# Design review: a nanobody against a YceI-like protein

The starting design is a nanobody (VHH) modelled with all three CDRs against the strands and neighbouring loops of a lipid/polyisoprenoid-binding YceI-like domain-containing protein from Aequorivita. All structures and mutation effects here are computed predictions, not measurements.

Target sequence: MNPFILCCLVFILSLKGWTQNDFKTKTVQILASSELFIKGDTNISEFNCNFNTLYLGEFKLVTYSKKENEIRFKDAILSLKNKGFDCGNSAINKDFHSLLKTKEYPIITLELTEITLNEYKKGTARVKITIAGTKKEYSFPIDFFSSPINRYVGKLKLDIRDFNLEPPKKMFGLIVIDEKIEINFDLVAEIF

Starting nanobody: QVQLQESGGGLVQPGGSLRLSCAASGFTFSLLNMYWVRQAPEKGLEWVSTITFIGGTSYYKDSVKGRFTVSRDNAKNTLYLQMNSLKPEDAAQYYCARTVVNRKDIGVRWYRGQGTQVTVSS

Folding the sequences together gives this model.
Amino acid sequence: MNPFILCCLVFILSLKGWTQNDFKTKTVQILASSELFIKGDTNISEFNCNFNTLYLGEFKLVTYSKKENEIRFKDAILSLKNKGFDCGNSAINKDFHSLLKTKEYPIITLELTEITLNEYKKGTARVKITIAGTKKEYSFPIDFFSSPINRYVGKLKLDIRDFNLEPPKKMFGLIVIDEKIEINFDLVAEIF
Amino acid sequence: QVQLQESGGGLVQPGGSLRLSCAASGFTFSLLNMYWVRQAPEKGLEWVSTITFIGGTSYYKDSVKGRFTVSRDNAKNTLYLQMNSLKPEDAAQYYCARTVVNRKDIGVRWYRGQGTQVTVSS
């Protein structure tokens, strides 16, 4: 058997191991200086439901693979307890929880699946969102900054009816809550 | 008024030890990750250590790992850096730091105190 052929076979096996090393795992912490809120609207006013970002401070293991301008993620999941939102008013808080069916579905899940790096401090994020048991996928632009600490800023517009939810009508239909909402985030993250 | 005041620097021989302190005020210290950074003459600002607000987990630049220990006392709003086995390359102005976020501007900056000088000489 040719020794050179045997060397090439060993090299091919090393390449298989090399492709398995494309995935890396990092510890991520979202800092309390972050901001996350849901912006909604009615026919008479707008409202914000702010998430308590201290609930996000737990360490998360994030596995990723980067090729060229694309980052693919495994298990990059952010869980938002519905009770972590504060809409600034107890009556609005009750409506929020009733709308989201919090008793049955106490958690909104955000799974980051992909970031495409476009150009200077800009990218596109692909996210799977689970609200009240229904999962939907969105792509949206983000701005980012990576030094000295990572920061990600974006706005995601969605229609709650896509999740089989209907906005409540108040005061015999005189106050109409818009089905279109905007998730605003300004996430400051440390990667270890 | 946010304030960070470093102290405990000085002159020490190679292999010596120093303990730096940082007194914090004007913000909720216990809710922030805290940082030690340093700057040698004609060099940029260099990250040294982080201690997290949750769990008190500590992270270190590779060159100081095993020699430096960061700690915090949330009741006293104080950050510490124990520096052992000091080397000439550790000589720098040391700063206690926190992050600052400007919502109008995409970026995160360190806010730091005036620093304390560490000098290592034979």
């Amino acid at each position: 058997m040719n020794p050179f052929i045997l060397c090439c076979l060993v090299f091919i096996l090393s390449l298989k191991g090399w492709t398995q090393n494309d995935f890396k795992t990092k510890t991520v912490q979202i800092l309390a200086s972050s901001e996350l809120f849901i912006k909604g609207d009615t026919n008479i006013s707008e409202f914000n439901c702010n998430f308590n970002t201290l609930y996000l401070g737990e360490f998360k293991l994030v596995t990723y693979s980067k090729k060229e301008n694309e980052i693919r993620f495994k298990d990059a999941i952010l869980s938002l307890k519905n009770k972590g939102f504060d809409c600034g008013n107890s009556a609005i808080n009750k409506d929020f929880h009733s709308l989201l069916k919090t008793k049955e579905y106490p958690i909104i899940t955000l799974e980051l699946t992909e970031i495409t790096l476009n150009e200077y401090k800009k990218g596109t994020a692909r996210v799977k969102i689970t609200i009240a048991g229904t999962k939907k996928e969105y792509s949206f632009p983000i701005d980012f900054f990576s030094s000295p600490i990572n920061r990600y800023v974006g706005k995601l517009k969605l229609d709650i009816r896509d999740f089989n939810l209907e906005p409540p009508k108040k005061m015999f239909g005189l106050i109409v809550i818009d089905e279109k909402i905007e998730i605003n985030f300004d996430l400051v993250a440390e990667i270890f | 008024q946010v304030q960070l005041q470093e102290s405990g620097g000085g002159l020490v021989q190679p292999g010596g030890s120093l303990r730096l302190s940082c007194a914090a005020s004007g913000f909720t210290f216990s809710l922030l990750n805290m940082y030690w950074v340093r700057q040698a003459p004609e060099k940029g600002l260099e990250w040294v250590s982080t201690i997290t607000f949750i769990g008190g987990t500590s992270y270190y630049k590779d060159s100081v790992k095993g020699r430096f220990t960061v700690s915090r006392d949330n009741a006293k709003n104080t950050l510490y850096l124990q520096m052992n086995s000091l080397k000439p390359e550790d000589a720098a102005q040391y700063y206690c730091a926190r992050t600052v976020v400007n919502r109008k501007d995409i970026g995160v900056r360190w806010y730091r105190g005036q620093g304390t000088q560490v000098t290592v000489s034979s």

Numbering is sequential along each chain, and target residues are always marked as such. Around CDR1, N33 and Y35 hydrogen-bond to target E190. CDR2 lies across a largely hydrophobic patch formed by target L54, G57, F59 and F192. CDR3 covers target F145, P148 and I149 and offers backbone hydrogen bonds to target R151, while R103 forms salt bridges with target E35 and D186. Each mutant is compared with the parent sequence, the best design up to that point.

1. V101→Y enlarges a CDR3 residue that only grazes target S33, R151, D186 and V188. The calculation disfavors the mutant. It cannot be placed reliably on the target, perhaps because the ring needs more room than this site offers.

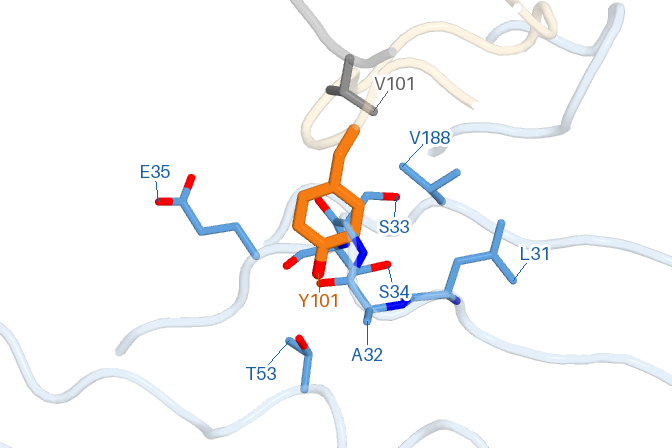
V101→Y laid onto the earlier pose near target S33 and V188, with the old side chain gray, the new one orange and target residues blue. These views use one predicted model apiece and draw its polar contacts as dashes; the text counts only contacts that most of the models share.

2. T50→V swaps a hydroxyl for a methyl where CDR2 rests against target F192. This is expected to hurt. No dependable binding arrangement emerges, and since the two side chains are similar in size, the hydroxyl may help organize the binder locally.

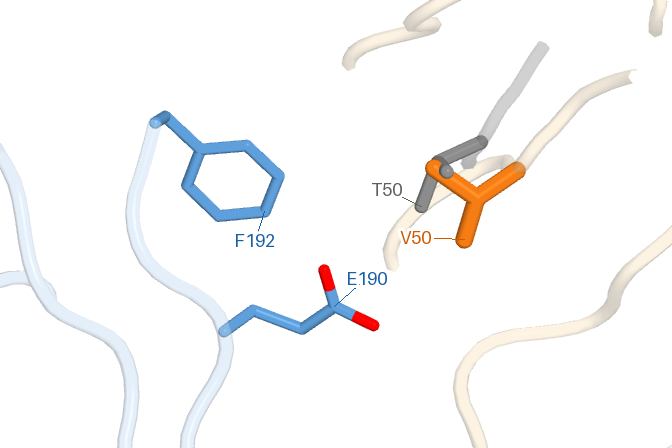
T50→V beside target E190 and F192.

3. G56→S adds a side chain at a CDR2 position with no consistent target contact. The mutant is expected to be a weaker binder. Its placement is uncertain and contacts offer no explanation, though the loop may need glycine's backbone freedom.

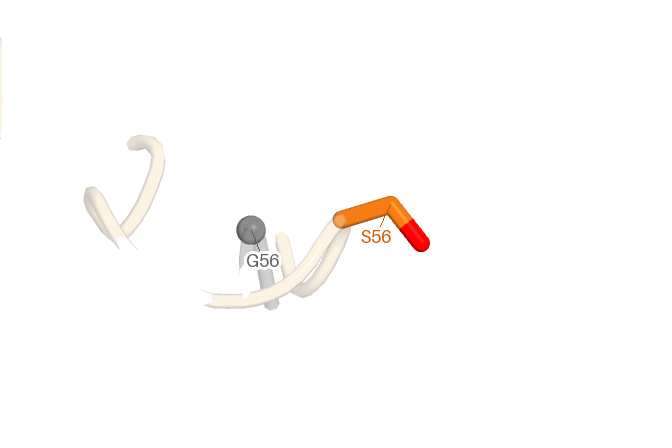
G56→S, with no target residue close enough to draw.

4. Y59→E replaces a CDR2 ring lying against target F59 and F192. The mutation is disfavored by the calculation, which finds no convincing complex. A carboxylate probably pays too much for shedding water beside two phenylalanines.

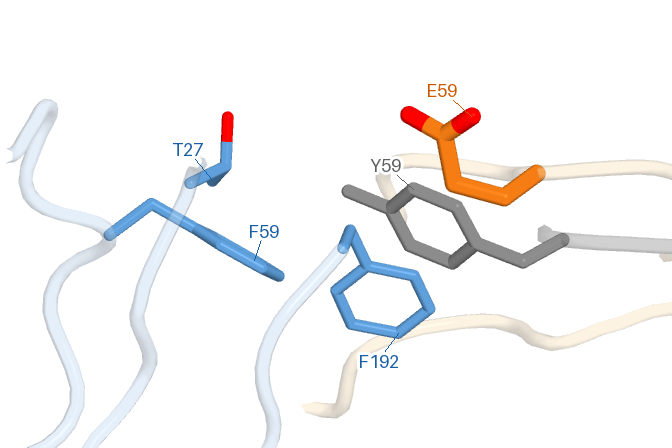
Y59→E near target T27, F59 and F192.

5. L31→Y alters the CDR1 residue that touches target L54. It is expected to help and enters the parent sequence. Y31 keeps the same partner, possibly covering it better with a broad ring, while Y35 loses contact with target I149.

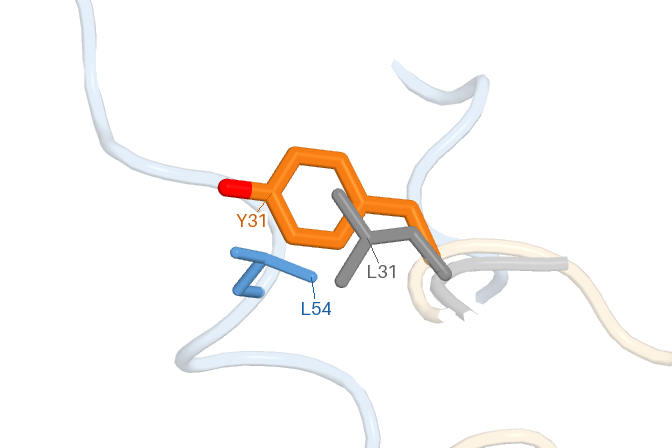
L31→Y beside target L54.

6. G107→E puts an acid at a CDR3 position whose backbone hydrogen-bonds to target R151. The calculation favors it, and it is carried forward. In place of that bond, E107 forms a salt bridge with target K121 and lies against target F145. These side-chain contacts plausibly outweigh the loss.

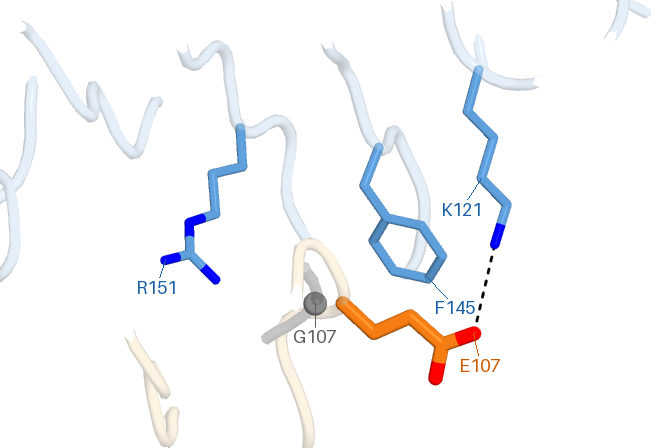
G107→E with target K121, F145 and R151.

7. F53→Y adds a hydroxyl to a CDR2 ring that, in the current parent sequence, contacts target A32. This mutant is expected to be a stronger binder and is kept. Y53 reaches both target A32 and L54, suggesting a better fit between them.

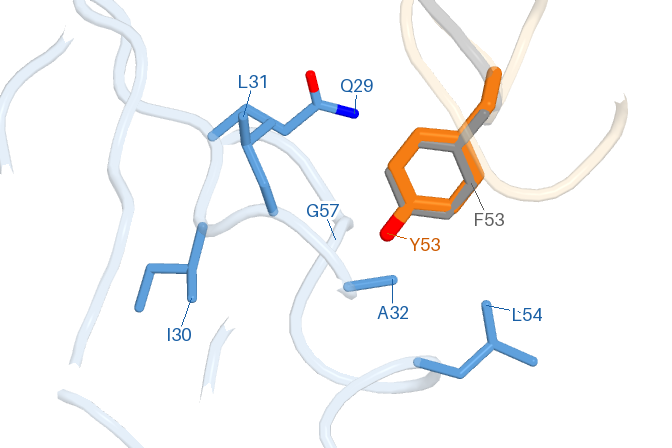
F53→Y among target Q29, I30, L31, A32, L54 and G57.

8. T99→Y and I106→D change CDR3 together. T99 touches target I149, while I106 nestles among target D143, F144, F145, R151 and V153 and makes a backbone hydrogen bond to that arginine. The pair is strongly disfavored by the calculation. Y99 adds contacts with target L31, S33 and V188, including a hydrogen bond to the serine, but D106 has only a salt bridge to target R151. T50 and V101 also lose contacts, while V108 gains target P148. Losing the isoleucine's packing is a likely cost, although crowding by Y99 could also be responsible.

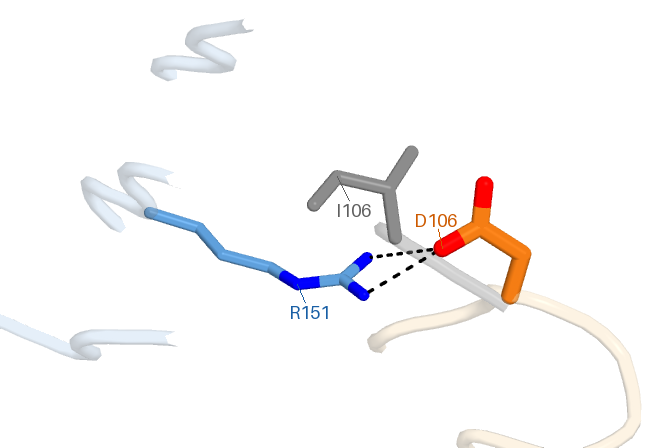
I106→D beside target R151, with the old binder laid onto the new pose.

9. L32→Y changes a CDR1 residue that has no lasting contact with the target. The calculation is essentially indifferent, so L32 stays. The tyrosine finds no partner either, which probably explains the neutral result.

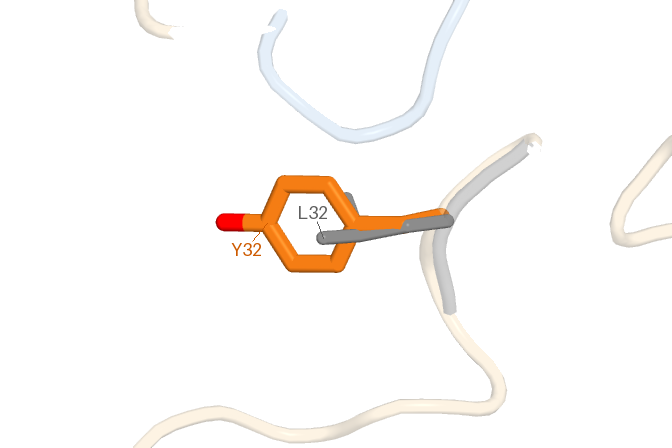
L32→Y, with no target residue near enough to show.

10. Y59→L puts a smaller hydrophobic side chain where the ring meets target F59 and F192. The change is expected to help and joins the parent sequence. L59 touches only target F192, which T50 no longer reaches. Meanwhile, Y53 gains contact with target L31 and hydrogen bonds to the backbone of target I30 and A32. Leucine may let CDR2 settle differently while keeping the patch nonpolar, as glutamate does not.

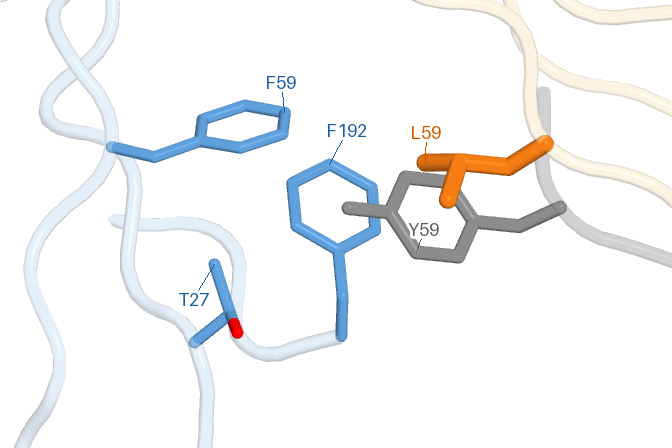
Y59→L near target T27, F59 and F192.

11. E107→T shortens and neutralizes a residue whose only steady partner is now target F145. A much weaker binder is expected. T107 keeps that contact and regains the backbone bond to target R151, but V101, R103 and V108 lose packing against target S33, D186 and F145, respectively. The branched side chain may shift CDR3. Glycine and threonine both make the backbone bond and both fare worse than glutamate, so it seems dispensable at this position.

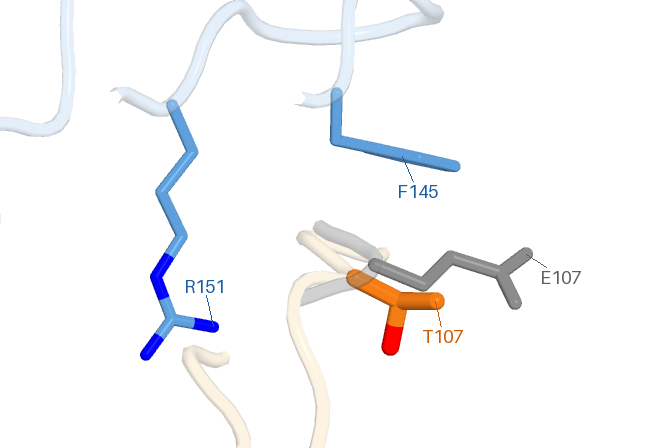
E107→T with target F145 and R151.

12. Y53→H and I54→T alter adjacent CDR2 residues. Y53 contacts target Q29, L31, A32 and L54 and hydrogen-bonds to the target backbone, while I54 rests on target G57. Together the mutations are expected to hurt badly, and the binder has no well-defined position. Smaller, more polar side chains probably cover this surface poorly, but their separate effects are unknown.

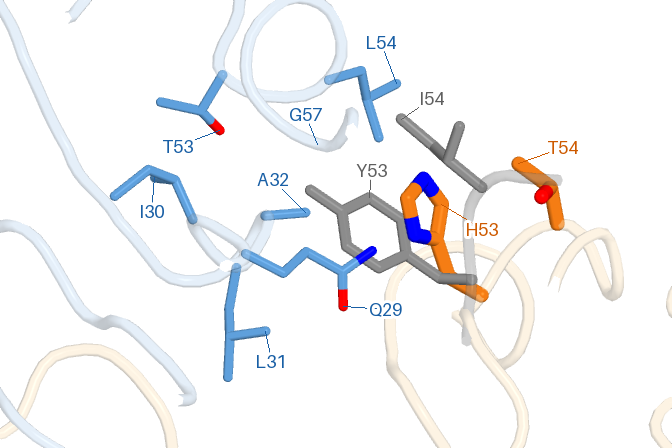
Y53→H and I54→T laid onto the earlier pose, near target I30, A32, L54 and G57.

13. I54→L reshapes the side chain on target G57, and G55→K adds a charge where there is no regular contact. The calculation favors the pair, and both are retained. Binder L54 still meets target G57, while K55 just brushes target E58. Better shape or a loose charge attraction could contribute, but neither mutation is tested alone.

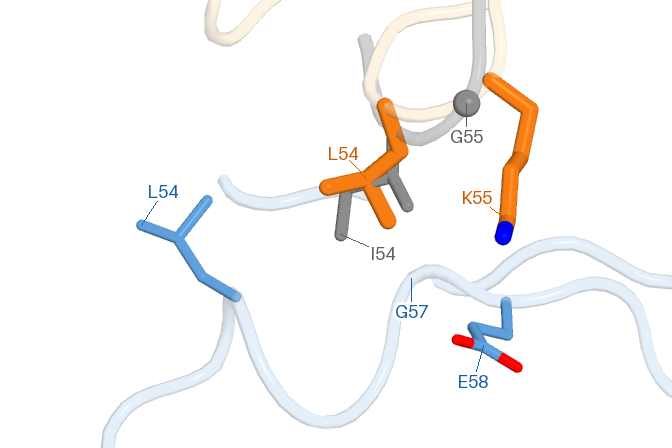
I54→L and G55→K near target L54, G57 and E58.

14. T57→S removes a methyl from a CDR2 residue against target F59. Predicted binding is about unchanged, and the parent sequence keeps T57. Serine holds the same contact, so the methyl appears to add little.

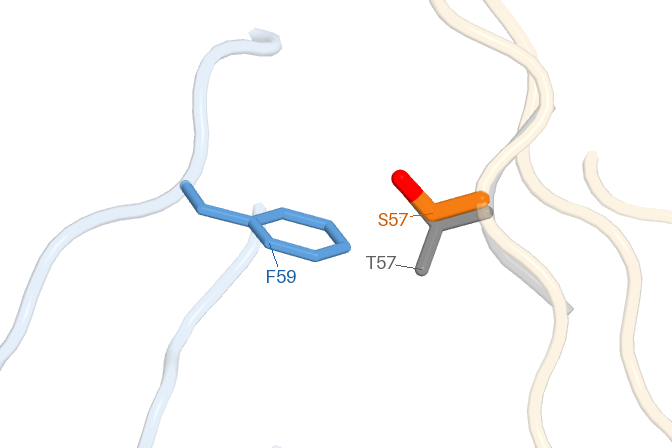
T57→S beside target F59.

15. Y53→R replaces the ring that now spans target Q29, L31, A32, L54 and G57 and bonds to the backbone of target I30 and A32. The calculation heavily disfavors it. R53 retains only target G57, and binder L54, V108 and W110 each lose a contact. A flexible, charged chain apparently cannot reproduce tyrosine's packing and hydrogen bonds.

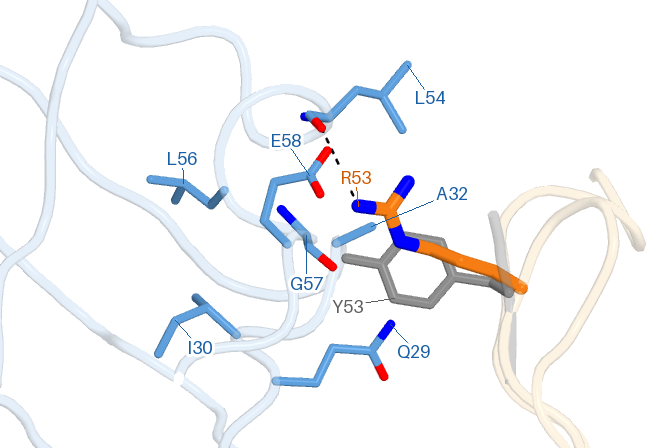
Y53→R among target Q29, I30, A32, L54 and G57.

16. N33→D turns a CDR1 amide that hydrogen-bonds to target Q29 and E190 into an acid. The mutant is expected to be a far weaker binder, and no reliable complex is predicted. Aspartate lacks the amide's hydrogen-bond donor and probably repels target E190.

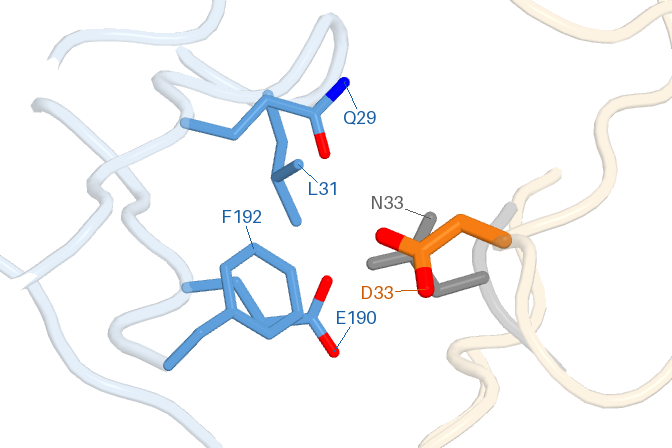
N33→D with target Q29, L31, E190 and F192.

The best design overall is mutant 13, which carries L31→Y, F53→Y, I54→L, G55→K, Y59→L and G107→E. Its interface is predicted with confidence, and it is expected to be a much stronger binder than the starting design.

Final nanobody: QVQLQESGGGLVQPGGSLRLSCAASGFTFSYLNMYWVRQAPEKGLEWVSTITYLKGTSLYKDSVKGRFTVSRDNAKNTLYLQMNSLKPEDAAQYYCARTVVNRKDIEVRWYRGQGTQVTVSS

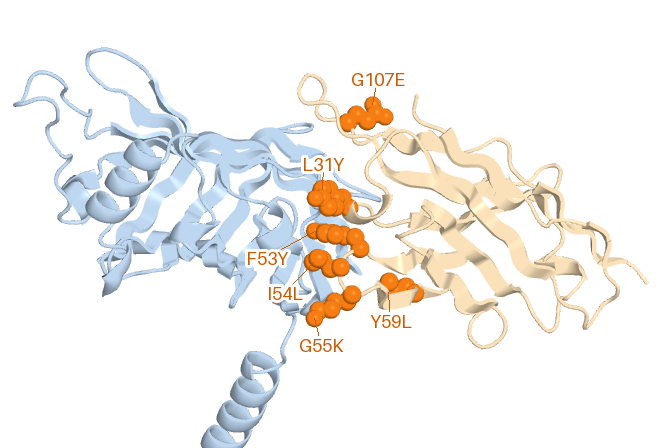
The final complex, with the target pale blue, the binder pale orange and side chains that differ from the start shown as orange spheres.

For this target, the predictions favor tyrosine at binder position 53, where it packs broadly and bonds to the backbone of target I30 and A32. Around it, they favor tyrosine at 31 against target L54, leucine at 59 against target F192, and a neutral hydrogen-bond donor at 33 facing target E190. Binder L54 and K55 are supported only as a pair. In CDR3, they favor glutamate at 107 and, less certainly, a hydrophobic residue at 106. The R103 salt bridges, several backbone bonds to target R151, and packing by V108 and W110 complete the modelled interface, though their individual importance is untested.

The predictions argue against acids at binder positions 33 and 59, arginine at 53, threonine at 107, a bulky ring at 101, valine at 50 and serine at 56. They also disfavor the pairs H53 with T54 and Y99 with D106. Binder positions 32 and 57 tolerate the mutations tried, without gain.